# Fitting a minibinder to the ribonuclease VapC

This site on VapC, a ribonuclease from Pseudomonadota, poses a mixed chemical problem: arginines, acidic side chains, hydrophobic residues and exposed backbone all share one surface. A 94-residue minibinder meets it with four strands. All structures and binding effects described here are computed predictions, not laboratory measurements.

Target sequence: MRAPPPVLVVDAAVLISAVFGRSAGIIAKVRRAAILVTTDRVLAEARRRIELGLNRPDLLALLDELADALTVVPVADLDMLLDDAAASLRDAVASRNGSTRDAHVLALAWNIDADVWTTDRDFAGAGVATWSTPNLMRGLGQAARDGEP

Starting binder: NLVYIKIHLSRHGILILDVLLEPRYTPRIEEMAEKIARKAEEIARKGRPTEEDARELLRLAEELAREASPGPDILTVFVAIMPNGEANVKIVVR

Modelled complex:
Amino acid sequence: MRAPPPVLVVDAAVLISAVFGRSAGIIAKVRRAAILVTTDRVLAEARRRIELGLNRPDLLALLDELADALTVVPVADLDMLLDDAAASLRDAVASRNGSTRDAHVLALAWNIDADVWTTDRDFAGAGVATWSTPNLMRGLGQAARDGEP
Amino acid sequence: NLVYIKIHLSRHGILILDVLLEPRYTPRIEEMAEKIARKAEEIARKGRPTEEDARELLRLAEELAREASPGPDILTVFVAIMPNGEANVKIVVR
Repeated sequence: MRAPPPVLVVDAAVLISAVFGRSAGIIAKVRRAAILVTTDRVLAEARRRIELGLNRPDLLALLDELADALTVVPVADLDMLLDDAAASLRDAVASRNGSTRDAHVLALAWNIDADVWTTDRDFAGAGVATWSTPNLMRGLGQAARDGEP
Repeated sequence: NLVYIKIHLSRHGILILDVLLEPRYTPRIEEMAEKIARKAEEIARKGRPTEEDARELLRLAEELAREASPGPDILTVFVAIMPNGEANVKIVVR
């Protein structure tokens, strides 16, 4: 049984899903329970995927609105830990896909003692706890039911 | 008018503040939010943030919340203070 953590790092997939899905209000709800943090690179990736990858520039205003609920740390401020985070991802992901492109997310989570809010398995074995959206909503929904009819 | 104030000082010396208010946004409230930004920059220049720094920043956030009259606006103040001398501040008004 786990309470949601006080601080969460949000990855690009979660933001993109929130823009496209019924989960647009989920960011606001989770923000009431936890400080939400991300990097400028996460935001840039989400923007590129929505605008160019999925050809939906009409949704960029919603992405910007959702980003207003997040504290943003520039990746430049994380330089001293990025090598360590990349190494951890390389070691952890060697049996998965070997990518270190998300090292900035791991580095941020380490620096702020946070878990990562992500889609399944992106950080498995990387030395950080992760939360899926269903797991977060289950925890938050359960707390709300316990406090209100 | 106050929705919440959240503050977190990590074991690695990163100090994060998240303030959400529903105020009447006036020049006075803007000035107080900017005071938080200036304090964050001051803390960052001193080096690694401390618990005393967190209490000071929290006090300024609480002062802002007390000064704000309820209104139709949504004010967010985000602060992330890094131990390397950087302060990342975002003030958003809707």

Each mutant carries substitutions in the binder and is compared with the parent sequence, meaning the best design up to that point.

## Across the binder's sheet

What does p.Ile7Glu + p.Asn88Tyr do?

Result: Predicted affinity falls steeply. In the parent sequence, Ile7 on strand 1 only grazes target Ile35, while Asn88 on strand 4 rests against target Pro74 and hydrogen-bonds to target Asp77. The mutant cannot be placed reliably on VapC, so neither substitution can be singled out.

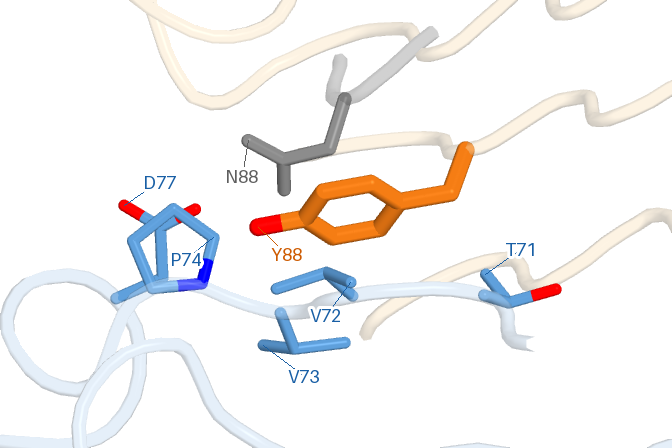
Binder p.Asn88Tyr is overlaid on the parent pose, old side chain gray and new orange, with target residues including Pro74 and Asp77 in blue. Dashes in these pictures mark polar contacts in a single prediction; the description keeps to bonds found in a majority of the models.

How does p.Arg11Lys + p.Arg94Gly fare?

Result: It comes out behind in the prediction. Lys11, in a loop, keeps the backbone hydrogen bond to target Asp113 but loses the salt bridge. On strand 4, Gly94 gives up a salt bridge with target Asp68 and contact with target Glu65. Binder Tyr4 also loses its hydrogen bond to target Arg31. Either missing charge pair could contribute.

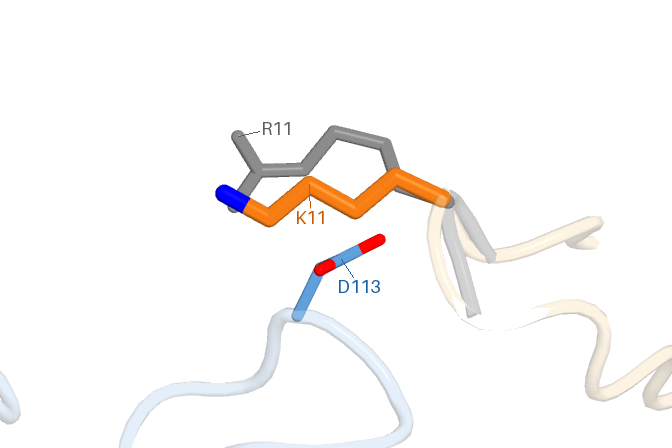
Binder p.Arg11Lys is shown beside target Asp113.

What follows from p.Lys6Pro + p.Phe78Trp?

Result: The mutant comes out far behind in the prediction. Pro6 still touches target Ile35 but lacks lysine's hydrogen bond to the backbone of target Arg32, and proline may distort strand 1. On strand 3, Trp78 trades phenylalanine's contacts with target Arg31, Asp68 and Ala69 for target Val72 and a backbone hydrogen bond at target Leu70. New salt bridges elsewhere do not compensate.

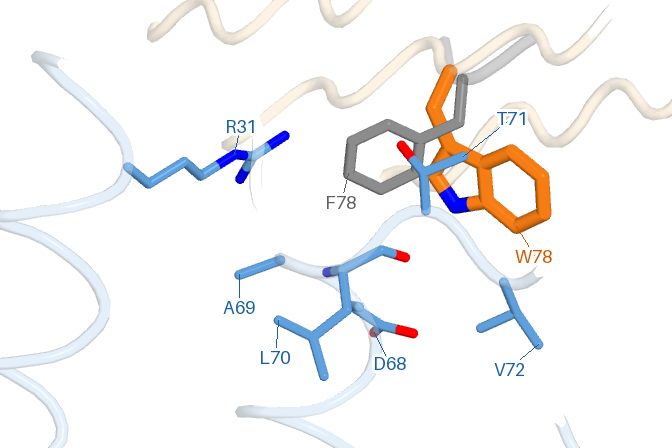
Binder p.Phe78Trp appears with target Arg31 and Asp68 through Val72.

## The binder's first two strands

What happens with p.Tyr4Gln + p.His8Leu?

Result: Modelled affinity falls sharply. Gln4 stays against target Arg32 but loses tyrosine's hydrogen bond and packing with target Arg31. Leu8 still meets target Val7, yet cannot replace histidine's hydrogen bond to the backbone of target Ile112. The nearby binder loop also loses hydrogen bonds to target Trp110 and Asp113, suggesting a wider loosening.

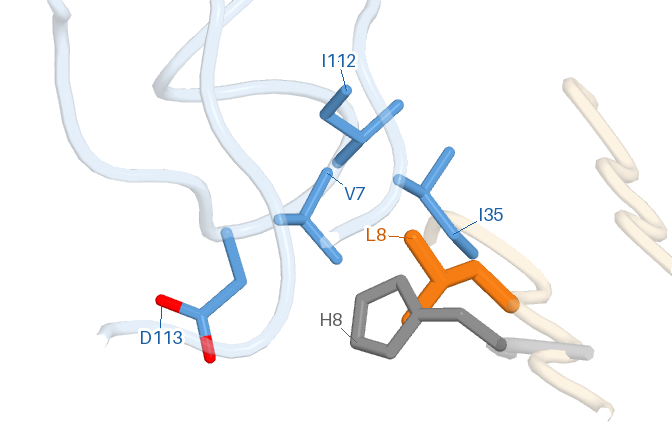
Binder p.His8Leu is drawn among target Val7, Ile35, Ile112 and Asp113.

Where does p.Val3Ile + p.Ile14Glu rank?

Result: It lands far behind in the prediction, with no dependable binding geometry. Binder Val3 only brushes target Arg32, whereas Ile14 on strand 2 lies against target Asn111 and Ile112. Burying a charge there is plausibly costly, though the pair does not isolate that effect.

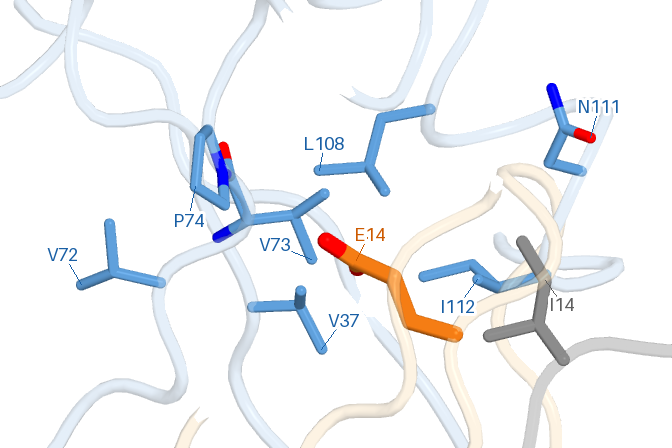
Binder p.Ile14Glu is laid onto the parent pose near target Asn111 and Ile112.

What is the effect of p.Lys6Val?

Result: Predicted affinity falls a long way, and the binder's placement becomes uncertain. Lys6 reaches along target Arg32, Ala34 and Ile35 and hydrogen-bonds to that arginine's backbone. Valine suits a strand, so the likely trouble is its short reach and lack of a side-chain donor.

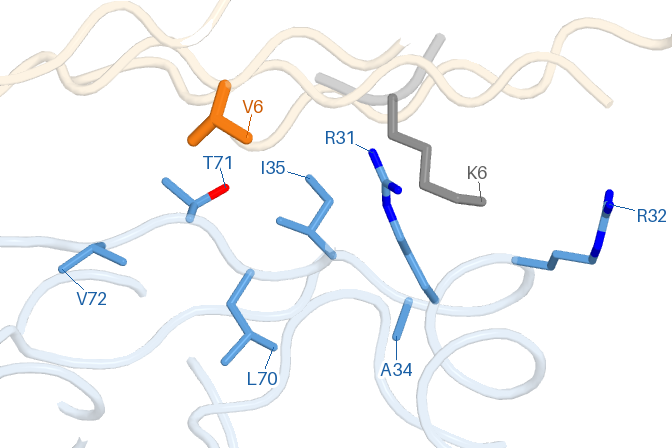
Binder p.Lys6Val is superimposed on the parent pose beside target Arg32, Ala34 and Ile35.

## Around target Asp77 and Ile35

How does p.Glu86Lys + p.Asn88His compare?

Result: It comes out ahead in the prediction and becomes the parent sequence. On strand 4, Glu86 holds a negative charge close to target Asp77, and Lys86 turns that mismatch into a salt bridge. His88 preserves asparagine's contact with target Pro74 and its hydrogen bond to target Asp77. Charge reversal is a plausible explanation, but the gain belongs to the pair.

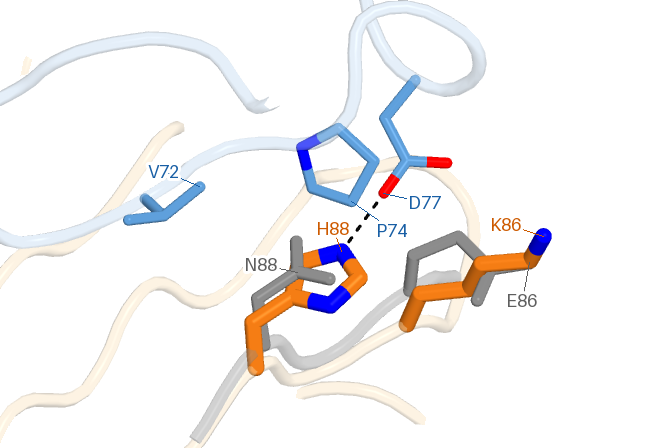
Binder p.Glu86Lys + p.Asn88His is shown with target Val72, Pro74 and Asp77.

What does p.Ile16Tyr change?

Result: Computed affinity falls heavily. Ile16 on strand 2 nestles against target Ile35 and Ile112, a match of aliphatic side chains. Tyrosine's larger, hydroxyl-bearing ring probably fits poorly, though the mutant yields no trustworthy complex to confirm this.

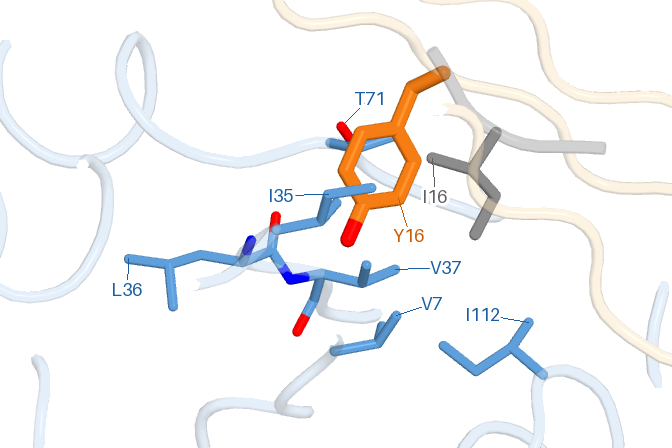
Binder p.Ile16Tyr is overlaid on the parent pose near target Val7, Ile35 and Ile112.

What about p.Lys86Leu?

Result: This mutant comes out far behind in the prediction. The salt bridge to target Asp77 disappears, and leucine hardly reaches that residue. Because binder His88 is unchanged, this supports a role for the positive charge at position 86.

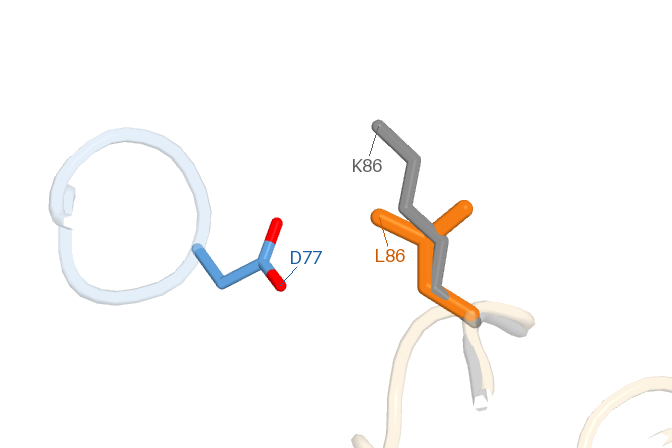
Binder p.Lys86Leu appears next to target Asp77.

## Along target Trp110 to Asp113

How does the binder respond to p.Ser10Asn + p.His12Asn?

Result: Its predicted affinity falls sharply, and no reliable pose emerges. In the parent sequence, Ser10 and His12 hydrogen-bond to the target backbone at Asn111 and Trp110, respectively, and His12 also touches target Leu81. Asparagine can form hydrogen bonds too, so length and geometry may matter at one or both positions.

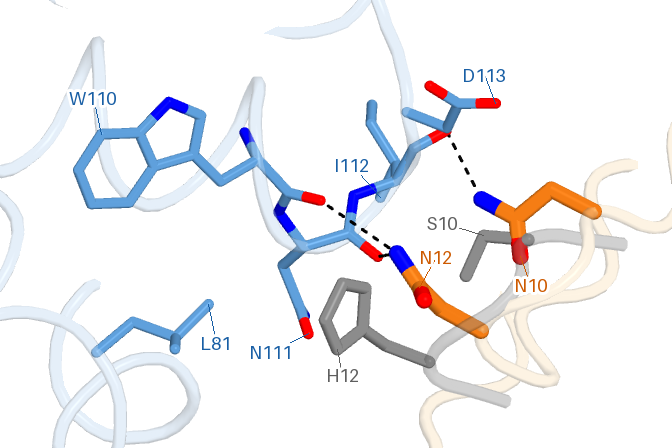
Binder p.Ser10Asn + p.His12Asn is drawn with target Leu81 and Trp110 through Asp113.

What comes of p.Arg11Met + p.Asp18Tyr?

Result: The prediction puts it far behind, without a convincing placement. Binder Arg11 forms a salt bridge with target Asp113, and Asp18 on strand 2 forms another with target Arg31. Both replacements are uncharged, which probably explains the loss, although their shares are unknown.

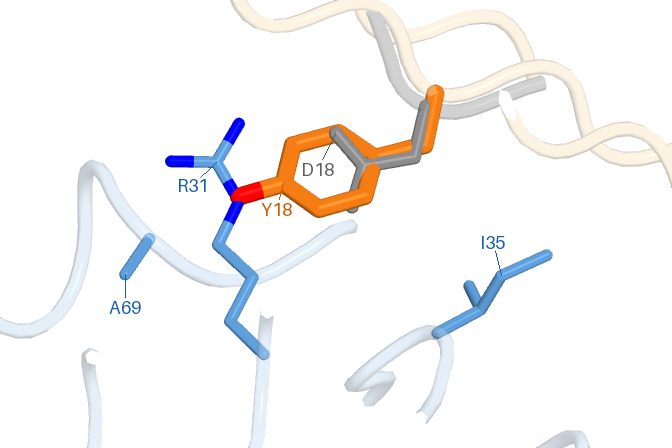
Binder p.Asp18Tyr is laid onto the parent pose beside target Arg31, Ile35 and Ala69.

How does p.His8Tyr perform?

Result: Modelled affinity falls steeply. Like histidine, Tyr8 touches target Val7 and hydrogen-bonds to the backbone of target Ile112, and it also reaches target Pro6. These contacts do not explain the decline.

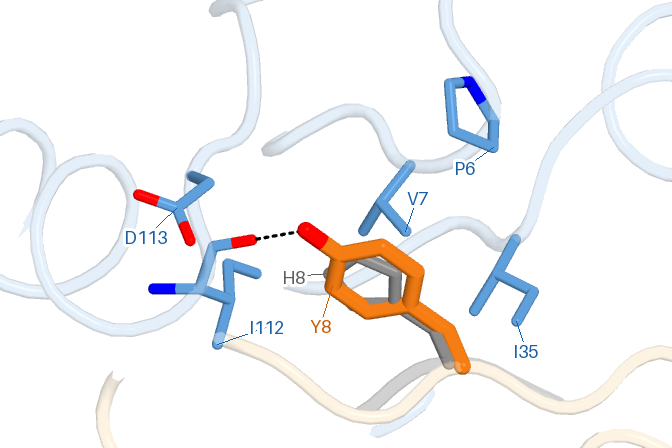
Binder p.His8Tyr is shown near target Pro6, Val7 and Ile112.

## Beside target Arg31 and Arg32

Where does p.Lys6Trp stand?

Result: It comes out far behind in the prediction. Trp6 abandons lysine's contacts with target Arg32 through Ile35 and leans on target Pro4. The pose shifts, drawing binder Phe78 onto target Val7 and Ile35 while binder His8 loses its contacts. As with proline and valine, the absence of a long, flexible hydrogen-bond donor may be responsible.

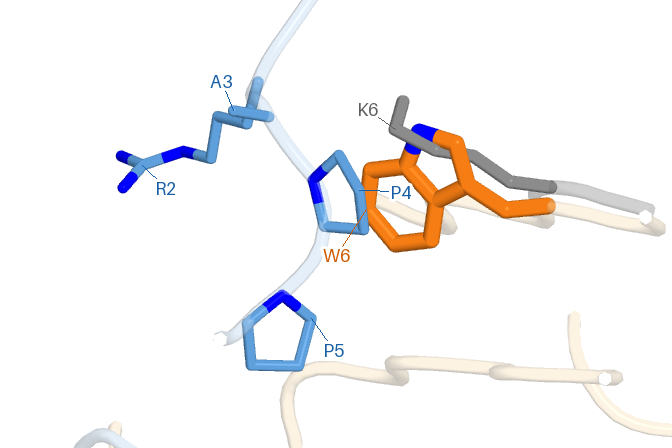
Binder p.Lys6Trp appears with target Arg2 through Pro5, the parent binder laid onto the mutant's pose.

What does p.Tyr4Leu do?

Result: Predicted affinity rises, and this mutant becomes the parent sequence. In the preceding design, Tyr4 lies against target Arg31 and Arg32, without the hydrogen bond it makes in the starting binder. Leu4 keeps only the contact with target Arg32. A smaller nonpolar side chain may sit more comfortably along that arginine, but the contacts alone do not account for the gain.

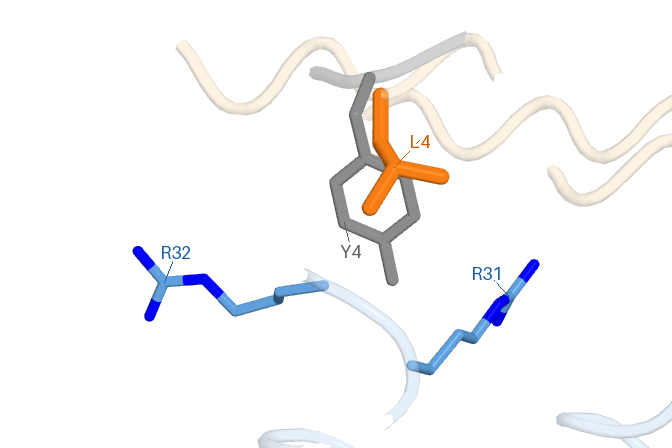
Binder p.Tyr4Leu is drawn beside target Arg31 and Arg32.

What happens with p.Leu4His + p.Asp18Pro?

Result: Predicted affinity falls greatly, leaving the bound arrangement uncertain. Histidine puts a polar ring where leucine meets target Arg32. Proline removes the carboxylate that pairs with target Arg31 and may disrupt strand 2. Either substitution could contribute.

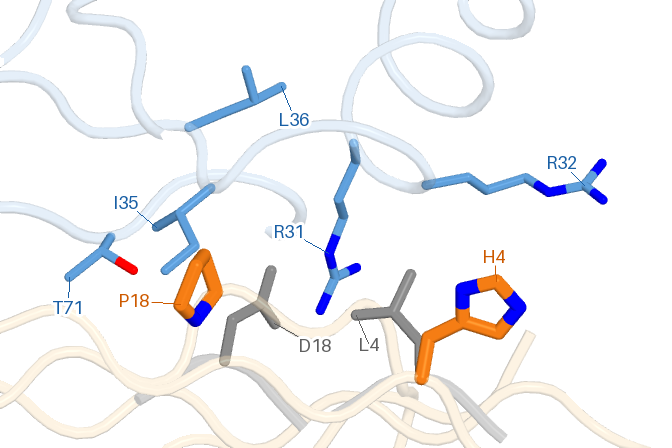
Binder p.Leu4His + p.Asp18Pro is overlaid on the parent pose near target Arg31, Arg32 and Ile35.

## The whole interface

The best design carries p.Tyr4Leu + p.Glu86Lys + p.Asn88His. It comes out far ahead of the starting binder in the prediction, with a confidently modelled interface.

Final binder: NLVLIKIHLSRHGILILDVLLEPRYTPRIEEMAEKIARKAEEIARKGRPTEEDARELLRLAEELAREASPGPDILTVFVAIMPNGKAHVKIVVR

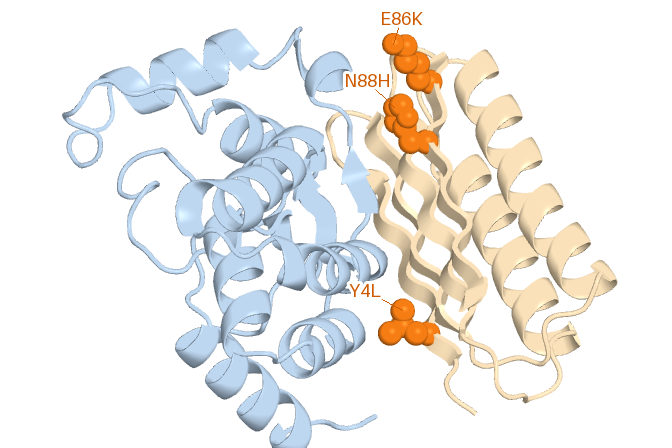
The final complex shows the target in pale blue and the binder in pale orange, with side chains that differ from the start as orange spheres.

The predictions favor complementary charges: binder Lys86 facing target Asp77, binder Arg11 facing target Asp113, binder Arg94 facing target Asp68, and binder Asp18 facing target Arg31. Of these positions, only 86 is tested alone.

They also favor side chains shaped to hydrogen-bond with the target's exposed backbone, namely binder Lys6, His8, Ser10 and His12, while binder His88 bonds to target Asp77. Aliphatic residues suit binder positions 4, 14 and 16, with Ile16 meeting target Ile35 and Ile112, and binder Phe78 supplies a broad aromatic contact.

The predictions argue against large aromatic replacements at binder positions 6, 8 and 16, a short side chain at 6, and loss of the positive charge at 86. Paired substitutions suggest, less firmly, avoiding proline in the strands and glutamate in place of their isoleucines.